Target, the urease accessory protein UreE from Thiothrix (possibly a single domain of it): MLKIERILDKSSVLPRQPYLSLTLPHERRIISRQRVTLDDGSDAGLFLPRGSNLQHGDVLQGASGELIRVQAAAETVSTLYCDDPLLLARACYHLGNRHVPLQIAPGLIRYQHDHVLDEMLHGMGLHVVVEQAPFEPEAGAYAGGHSHSHEHSHAHGHGHSHDY

Starting design, a minibinder of 63 residues: MTARERFMSTHRGMMRYAEDEGLPLTSPEVARMMRILIADAREAGELDTARELEEFYERHVAR

Predicted structure:
């Protein structure tokens, strides 16, 4: 079983070797220690620092120097597609009052599918699409952190939580 | 806001998102989004709206 112990710093020079791939939904990308199946079907173990939050495009390194690219899996999400910035802002306000993790981008907001939240937005006169798509919610404003490789060193064992 | 207005607003949002992401209208992503919207409009009984969206799909997406 391949042991994956590091998240490479985004500033790292990427080697020209073959990459393995790991495709996980959001809920799995925030678990630092777990058994996973790589995209080629092989077994691997994540042994990352506590508080890790893997993002699409992150590169992990195995104990023997293997490189693994993280991909955000498609998952069941609710998406509000809207070209009116004020309507998007209002939707964000009401969803935020309910502490809903939100992906926010020009023209859309996205959350993990929840029938009750869909009904709330419909009651505001907005149509929500339920679809399969990657989910990468906004980090907490006060976290300010990065859950990728730690600029402070991995040796701290600090539970680097990104949403406090 | 009428049901038609809600679906057409969603359509405009999808087009804005596709533009911002650099997705061509013929991409699989745009096709998937539009098929869902058309199905939602039909399920809601908005048949004229669904037909209008289907015409857009056939003209621009299904190429």
């Amino acid at each position: 079983m391949l042991k994956i112990e590091r998240i490479l710093d985004k500033s790292s020079v990427l080697p020209r070797q073959p990459y393995l791939s790991l495709t996980l939904p959001h809920e799995r990308r925030i678990i630092s220690r777990q058994r996973v199946t790589l995209d080629d079907g092989s077994d691997a173990g994540l042994f990352l620092p506590r508080g890790s939050n893997l993002q699409h495009g992150d590169v992990l390194q195995g104990a023997s120097g293997e490189l693994i690219r993280v991909q955000a899996a498609a998952e069941t999400v609710s998406t509000l597609y809207c070209d009116d910035p004020l309507l998007l802002a209002r939707a964000c306000y009401h969803l935020g009052n309910r502490h809903v993790p939100l992906q926010i981008a020009p023209g859309l907001i996205r959350y993990q599918h929840d029938h009750v939240l869909d009904e709330m937005l419909h009651g505001m006169g907005l149509h929500v699409v339920v679809e399969q798509a990657p989910f990468e919610p906004e980090a907490g404003a006060y976290a300010g952190g990065h859950s990728h490789s730690h600029e402070h060193s991995h040796a701290h064992g600090h539970g680097h939580s990104h949403d406090y | 806001m009428t049901a038609r207005e809600r679906f057409m607003s969603t359509h405009r949002g999808m087009m804005r998102y596709a533009e911002d992401e650099g997705l061509p209208l013929t991409s699989p992503e745009v096709a998937r989004m539009m098929r869902i919207l058309i199905a939602d409009a039909r399920e809601a009984g908005e048949l004229d709206t669904a037909r209008e969206l289907e015409e857009f799909y056939e003209r621009h997406v299904a190429r």

The site is mostly strand and loop, taking in the target's Tyr81 to Asp83, Ala105 to Leu108, and Gly125 to Ala133. The binder meets it with its first and second helices. All structures and outcomes here are computed, and none has been measured.

Problem: What does Y17L, in the binder's first helix, do to the starting design?

Solution: It is predicted to impair binding greatly. Tyr17 rests against the target's Tyr81 and Leu108, whereas leucine reaches only Tyr81, and the binder's Arg12 also stops packing against target Asp83. The long aromatic side chain probably spans a gap that leucine cannot.

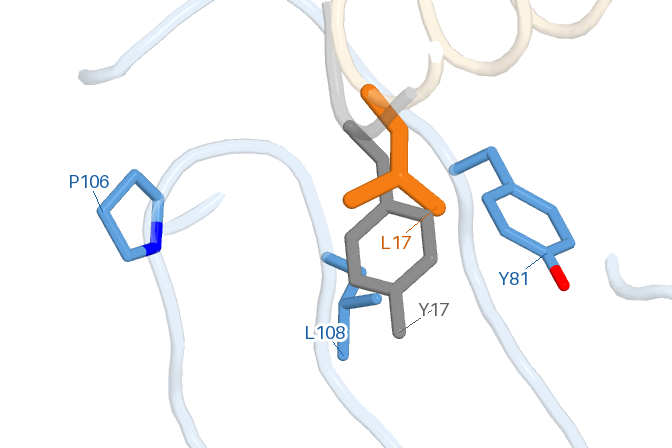
Y17L beside target Tyr81, Pro106 and Leu108, with the old side chain gray, the new one orange and the target's residues blue. In every panel, a dashed line is a polar contact in that particular model; a bond that most other predictions lack is treated as absent in the text.

Problem: How does reversing a charge in the same helix, with R12E, turn out?

Solution: This design is less likely to bind, by the model. Arg12 forms a salt bridge with the target's Asp83, which glutamate only grazes. The binder's Arg16 takes over the bridge, but that apparently does not make up for placing one acid near another.

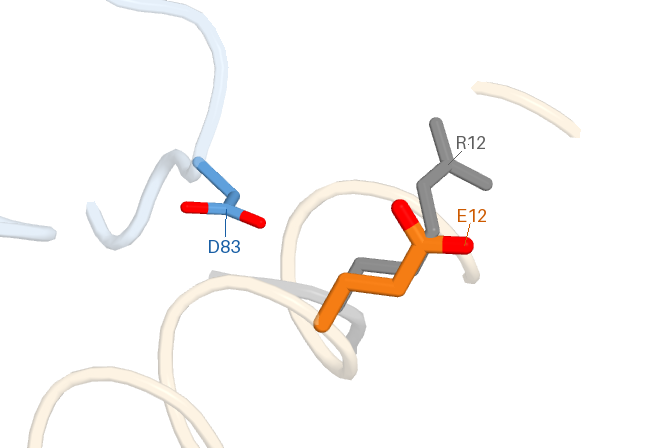
R12E with target Asp83.

Problem: What follows from G13D, one residue along?

Solution: The design is predicted to bind far more weakly. Gly13 just brushes the target's Tyr81, Cys82, Asp83 and Gly107. With aspartate, the binder adopts another pose, where the new side chain lies against target Gln34 and hydrogen-bonds to the backbone of target Arg35. The original site may have no room for it.

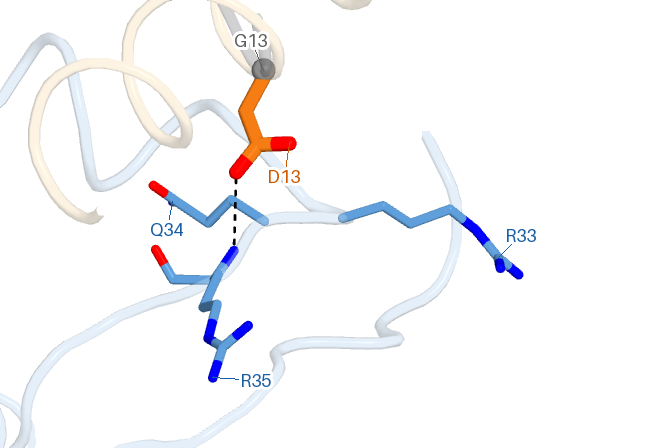
G13D near target Arg33, Gln34 and Arg35, with the old binder laid onto the new pose.

Problem: And the longer acid, G13E?

Solution: By the model, binding is much less likely, and no reliable pose emerges. Both acids add bulk and negative charge where glycine sits near the target's Asp83, so crowding, repulsion or both could be responsible.

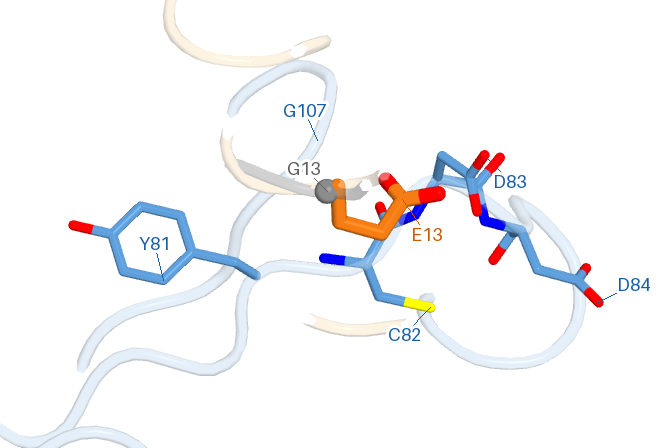
G13E overlaid on the earlier pose, among target Tyr81, Cys82, Asp83, Asp84 and Gly107.

Problem: What happens when F7L replaces a ring in the first helix?

Solution: Predicted binding is about the same. Leucine leans on the target's His127 as Phe7 does, which suggests that this contact needs no aromatic ring. The starting design remains the best design so far.

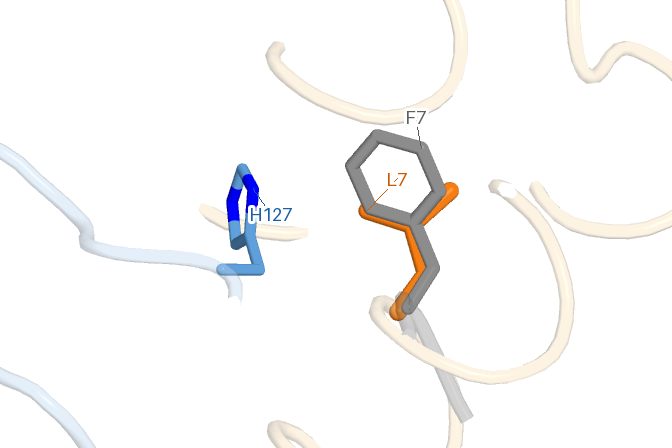
F7L with target His127.

Problem: How does F7K fare?

Solution: It is predicted to impair binding severely. Phe7's contact with target His127 gives way to a complex that the model cannot place with confidence. Lysine's charge is probably costly in a spot that suits an oily side chain.

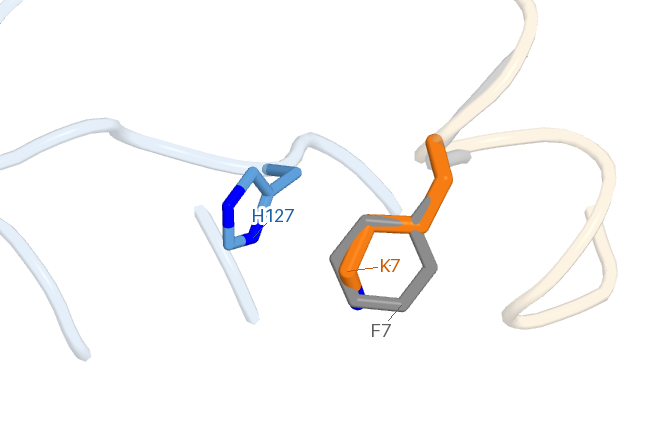
F7K overlaid on the earlier pose, beside target His127.

Problem: What is the effect of T10D, a turn further along the helix?

Solution: Much weaker binding is predicted, with no dependable pose. Thr10 nestles against the target's Tyr81 and His127. Aspartate is similar in size but lacks the methyl group, and burying its charge against those rings would likely be expensive.

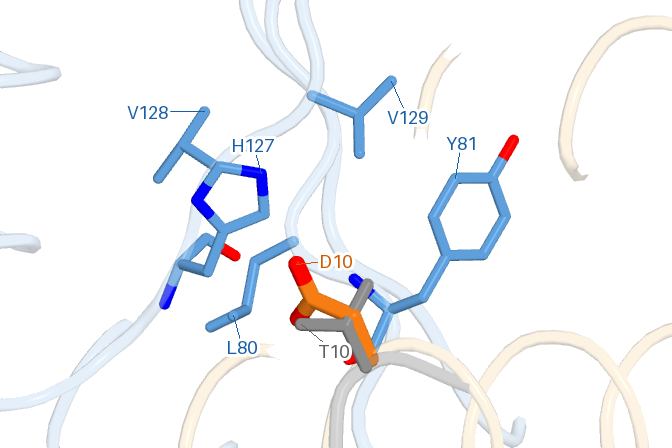
T10D overlaid on the earlier pose, with target Leu80, Tyr81, His127, Val128 and Val129.

Problem: What about M14N, on the same face of the helix?

Solution: The design is far less likely to bind, by the model, and its position on the target is uncertain. Met14 lays a flexible, nonpolar chain against the target's Tyr81. Asparagine is shorter and polar, so it presumably covers that ring poorly.

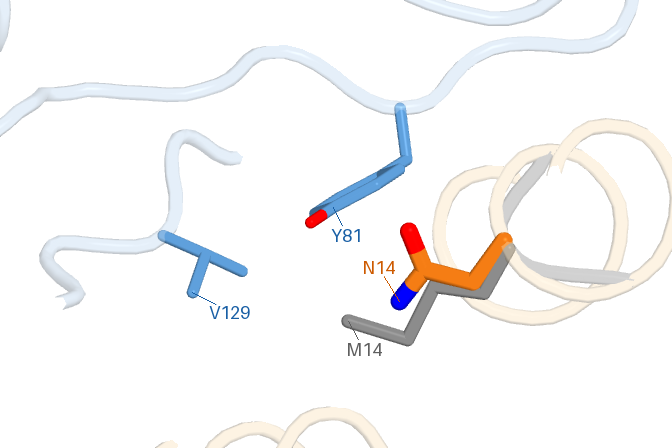
M14N overlaid on the earlier pose, near target Tyr81 and Val129.

Problem: What comes of R16M, which removes a charge from the first helix?

Solution: This design is predicted to bind more weakly. Arg16 lies against the target's Asp83, while methionine ends up against target Arg33 in a different pose. The positive charge may help hold the binder at its original site.

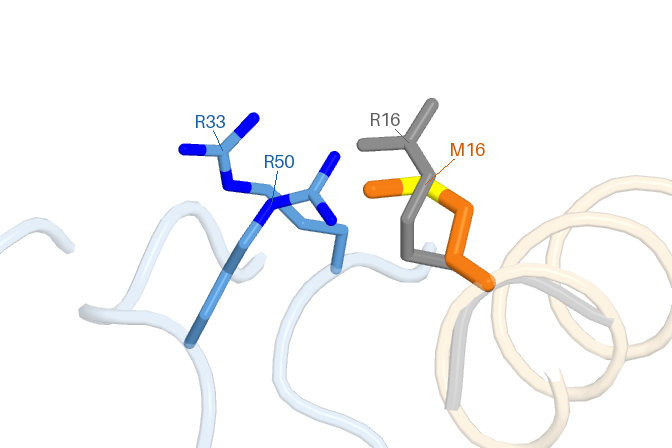
R16M near target Arg33 and Arg50, with the old binder laid onto the new pose.

Problem: How does an acid at binder position 7, F7E, compare?

Solution: It is predicted to impair binding heavily, leaving no convincing pose. With phenylalanine and leucine accepted and both charges disfavored, the contact with target His127 seems to depend on a hydrophobic side chain.

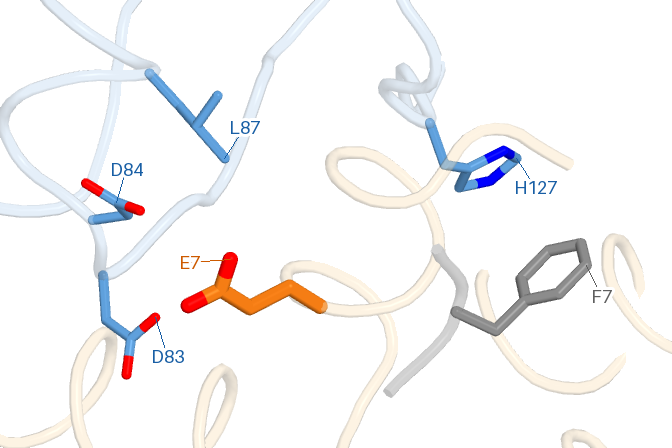
F7E overlaid on the earlier pose, with target Asp83, Asp84, Leu87 and His127.

Problem: What does the charge reversal R6E do near the start of the first helix?

Solution: The model finds binding about as likely as before. Arg6 touches the target's Gly125 and Leu126, and glutamate keeps only Gly125. Neither the positive charge nor the Leu126 contact appears essential. The starting design is still the best design so far.

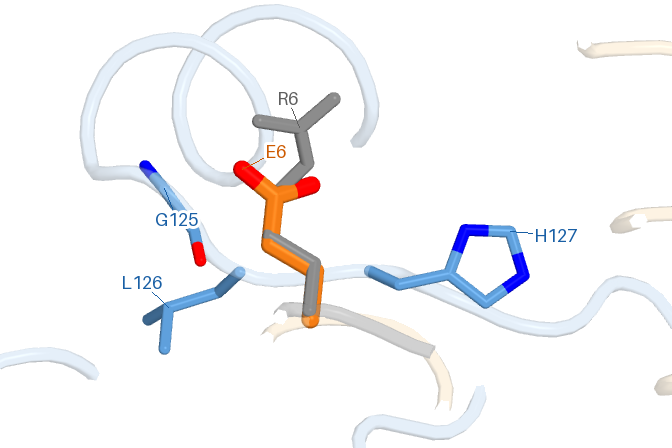
R6E with target Gly125, Leu126 and His127.

Problem: And a neutral amide there, R6Q?

Solution: R6Q is predicted to improve binding, and is carried forward in the best design so far. Glutamine also gives up target Leu126, but it stays against Gly125 and adds a hydrogen bond to that residue's backbone. An amide is well suited to exposed backbone, which may account for the gain.

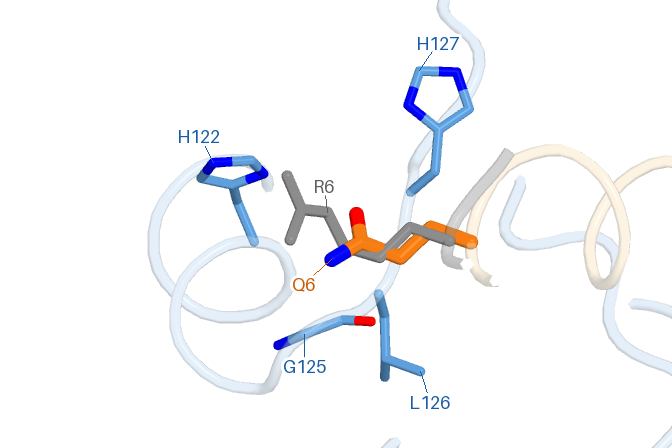
R6Q with target His122, Gly125, Leu126 and His127.

Problem: Starting from the R6Q design, what does Q6H do?

Solution: The result is predicted to bind much more weakly. Histidine keeps both the packing and the backbone hydrogen bond at the target's Gly125, so the contacts do not explain the drop. That bond alone is evidently no guarantee, and Gln6 stays.

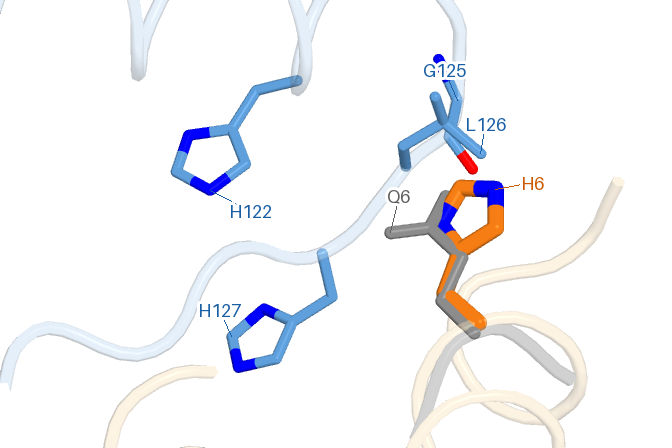
Q6H with target His122, Gly125, Leu126 and His127.

Problem: What is the outcome of D20Y, toward the far end of the first helix?

Solution: The design is more likely to bind, by the model, and R6Q+D20Y becomes the best design so far. Asp20 meets only the target's Pro106, while tyrosine covers Ala105 as well. The binder's Tyr17 also gains Ala105, and its Arg32 gains a hydrogen bond to the backbone of target Gln132. A broad ring probably suits this nonpolar patch better than a short acid.

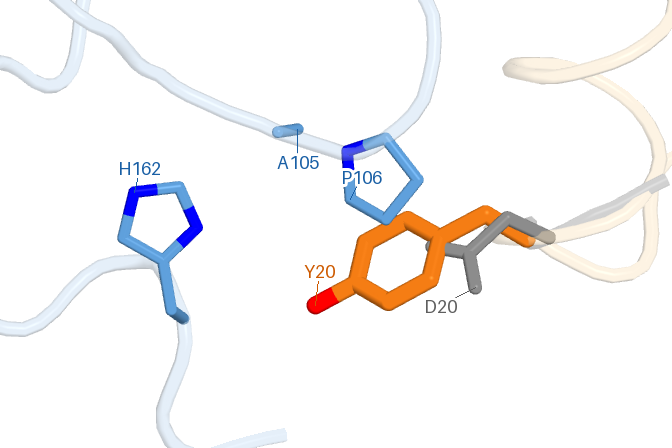
D20Y with target Ala105, Pro106 and His162.

Problem: How does R12K affect the R6Q+D20Y design?

Solution: Predicted binding is essentially unchanged, and the edit is not kept. In this design Arg12 rests on the target's Asp83 without a salt bridge, and lysine does likewise. Given the result for glutamate, a long, positive side chain seems to suit this position.

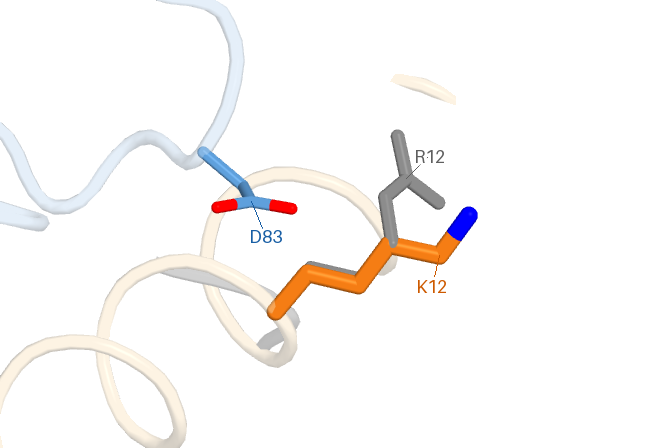
R12K with target Asp83.

Problem: What does R16L do to the same design?

Solution: It is predicted to impair binding sharply, and the model settles on no trustworthy pose. Arg16 now lies along the target's Pro106 and Gly107. Although that surface might seem to invite leucine, the results for leucine and methionine both suggest that arginine's reach or charge matters.

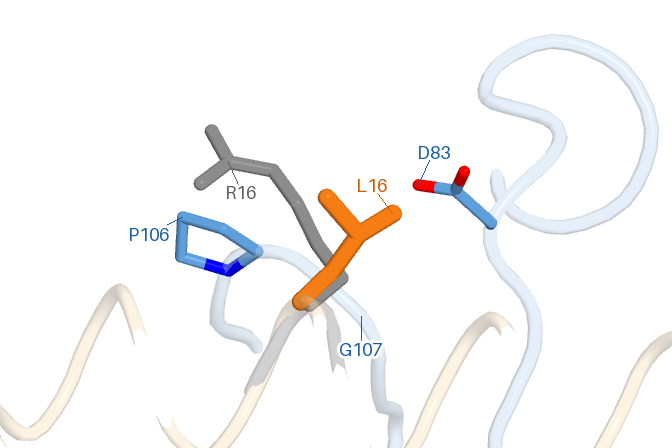
R16L overlaid on the earlier pose, near target Asp83, Pro106 and Gly107.

Problem: What happens when E21D shortens an acid in the first helix?

Solution: Binding is about equally likely, by the model. Neither Glu21 nor aspartate makes lasting contact with the target, so there is probably little to gain or lose. The edit is not kept.

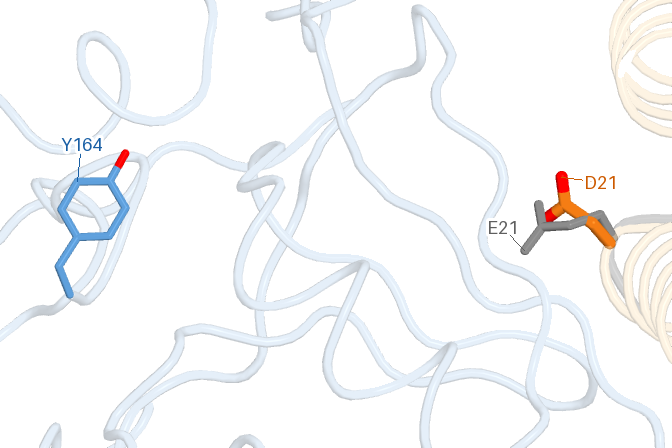
E21D with target Tyr164.

The best design overall is R6Q+D20Y. It has a confidently modelled interface and is predicted to bind far more tightly than the starting design.

Its sequence: MTAREQFMSTHRGMMRYAEYEGLPLTSPEVARMMRILIADAREAGELDTARELEEFYERHVAR

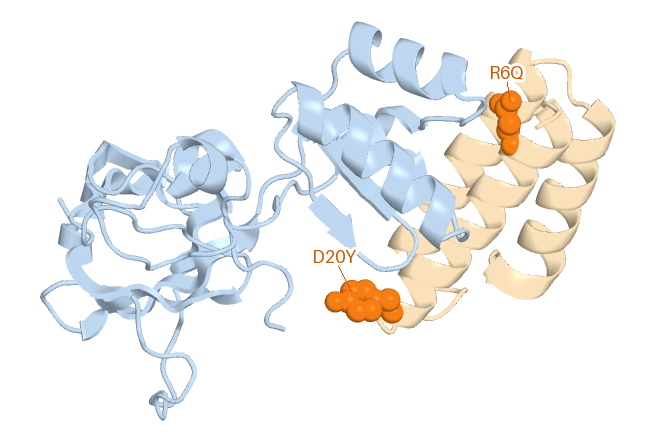
The whole final complex, with the target pale blue, the binder pale orange and the side chains that differ from the start as orange spheres.

The predictions favor a binder that covers the target's Tyr81 and His127 with uncharged side chains: phenylalanine or leucine at binder position 7, threonine at 10 and methionine at 14. They favor tyrosines at 17 and 20 over the target's Ala105, Pro106 and Leu108, and glutamine at 6 against the backbone of target Gly125. Near target Asp83 and Gly107, they favor arginine or lysine at binder position 12, glycine at 13 and arginine at 16.

The second helix also contributes, though no edit tests it. The binder's Arg32 forms a salt bridge with target Glu131, despite lying near the like charge of target Arg110. Binder Met33 rests on target Tyr81, binder Ile36 on target Val129 and Glu131, and binder Asp40 hydrogen-bonds to target His127.

In the binder, the predictions argue against either charge at 7, acids at 10, 12 and 13, a short polar residue at 14, methionine or leucine at 16, leucine at 17 and histidine at 6.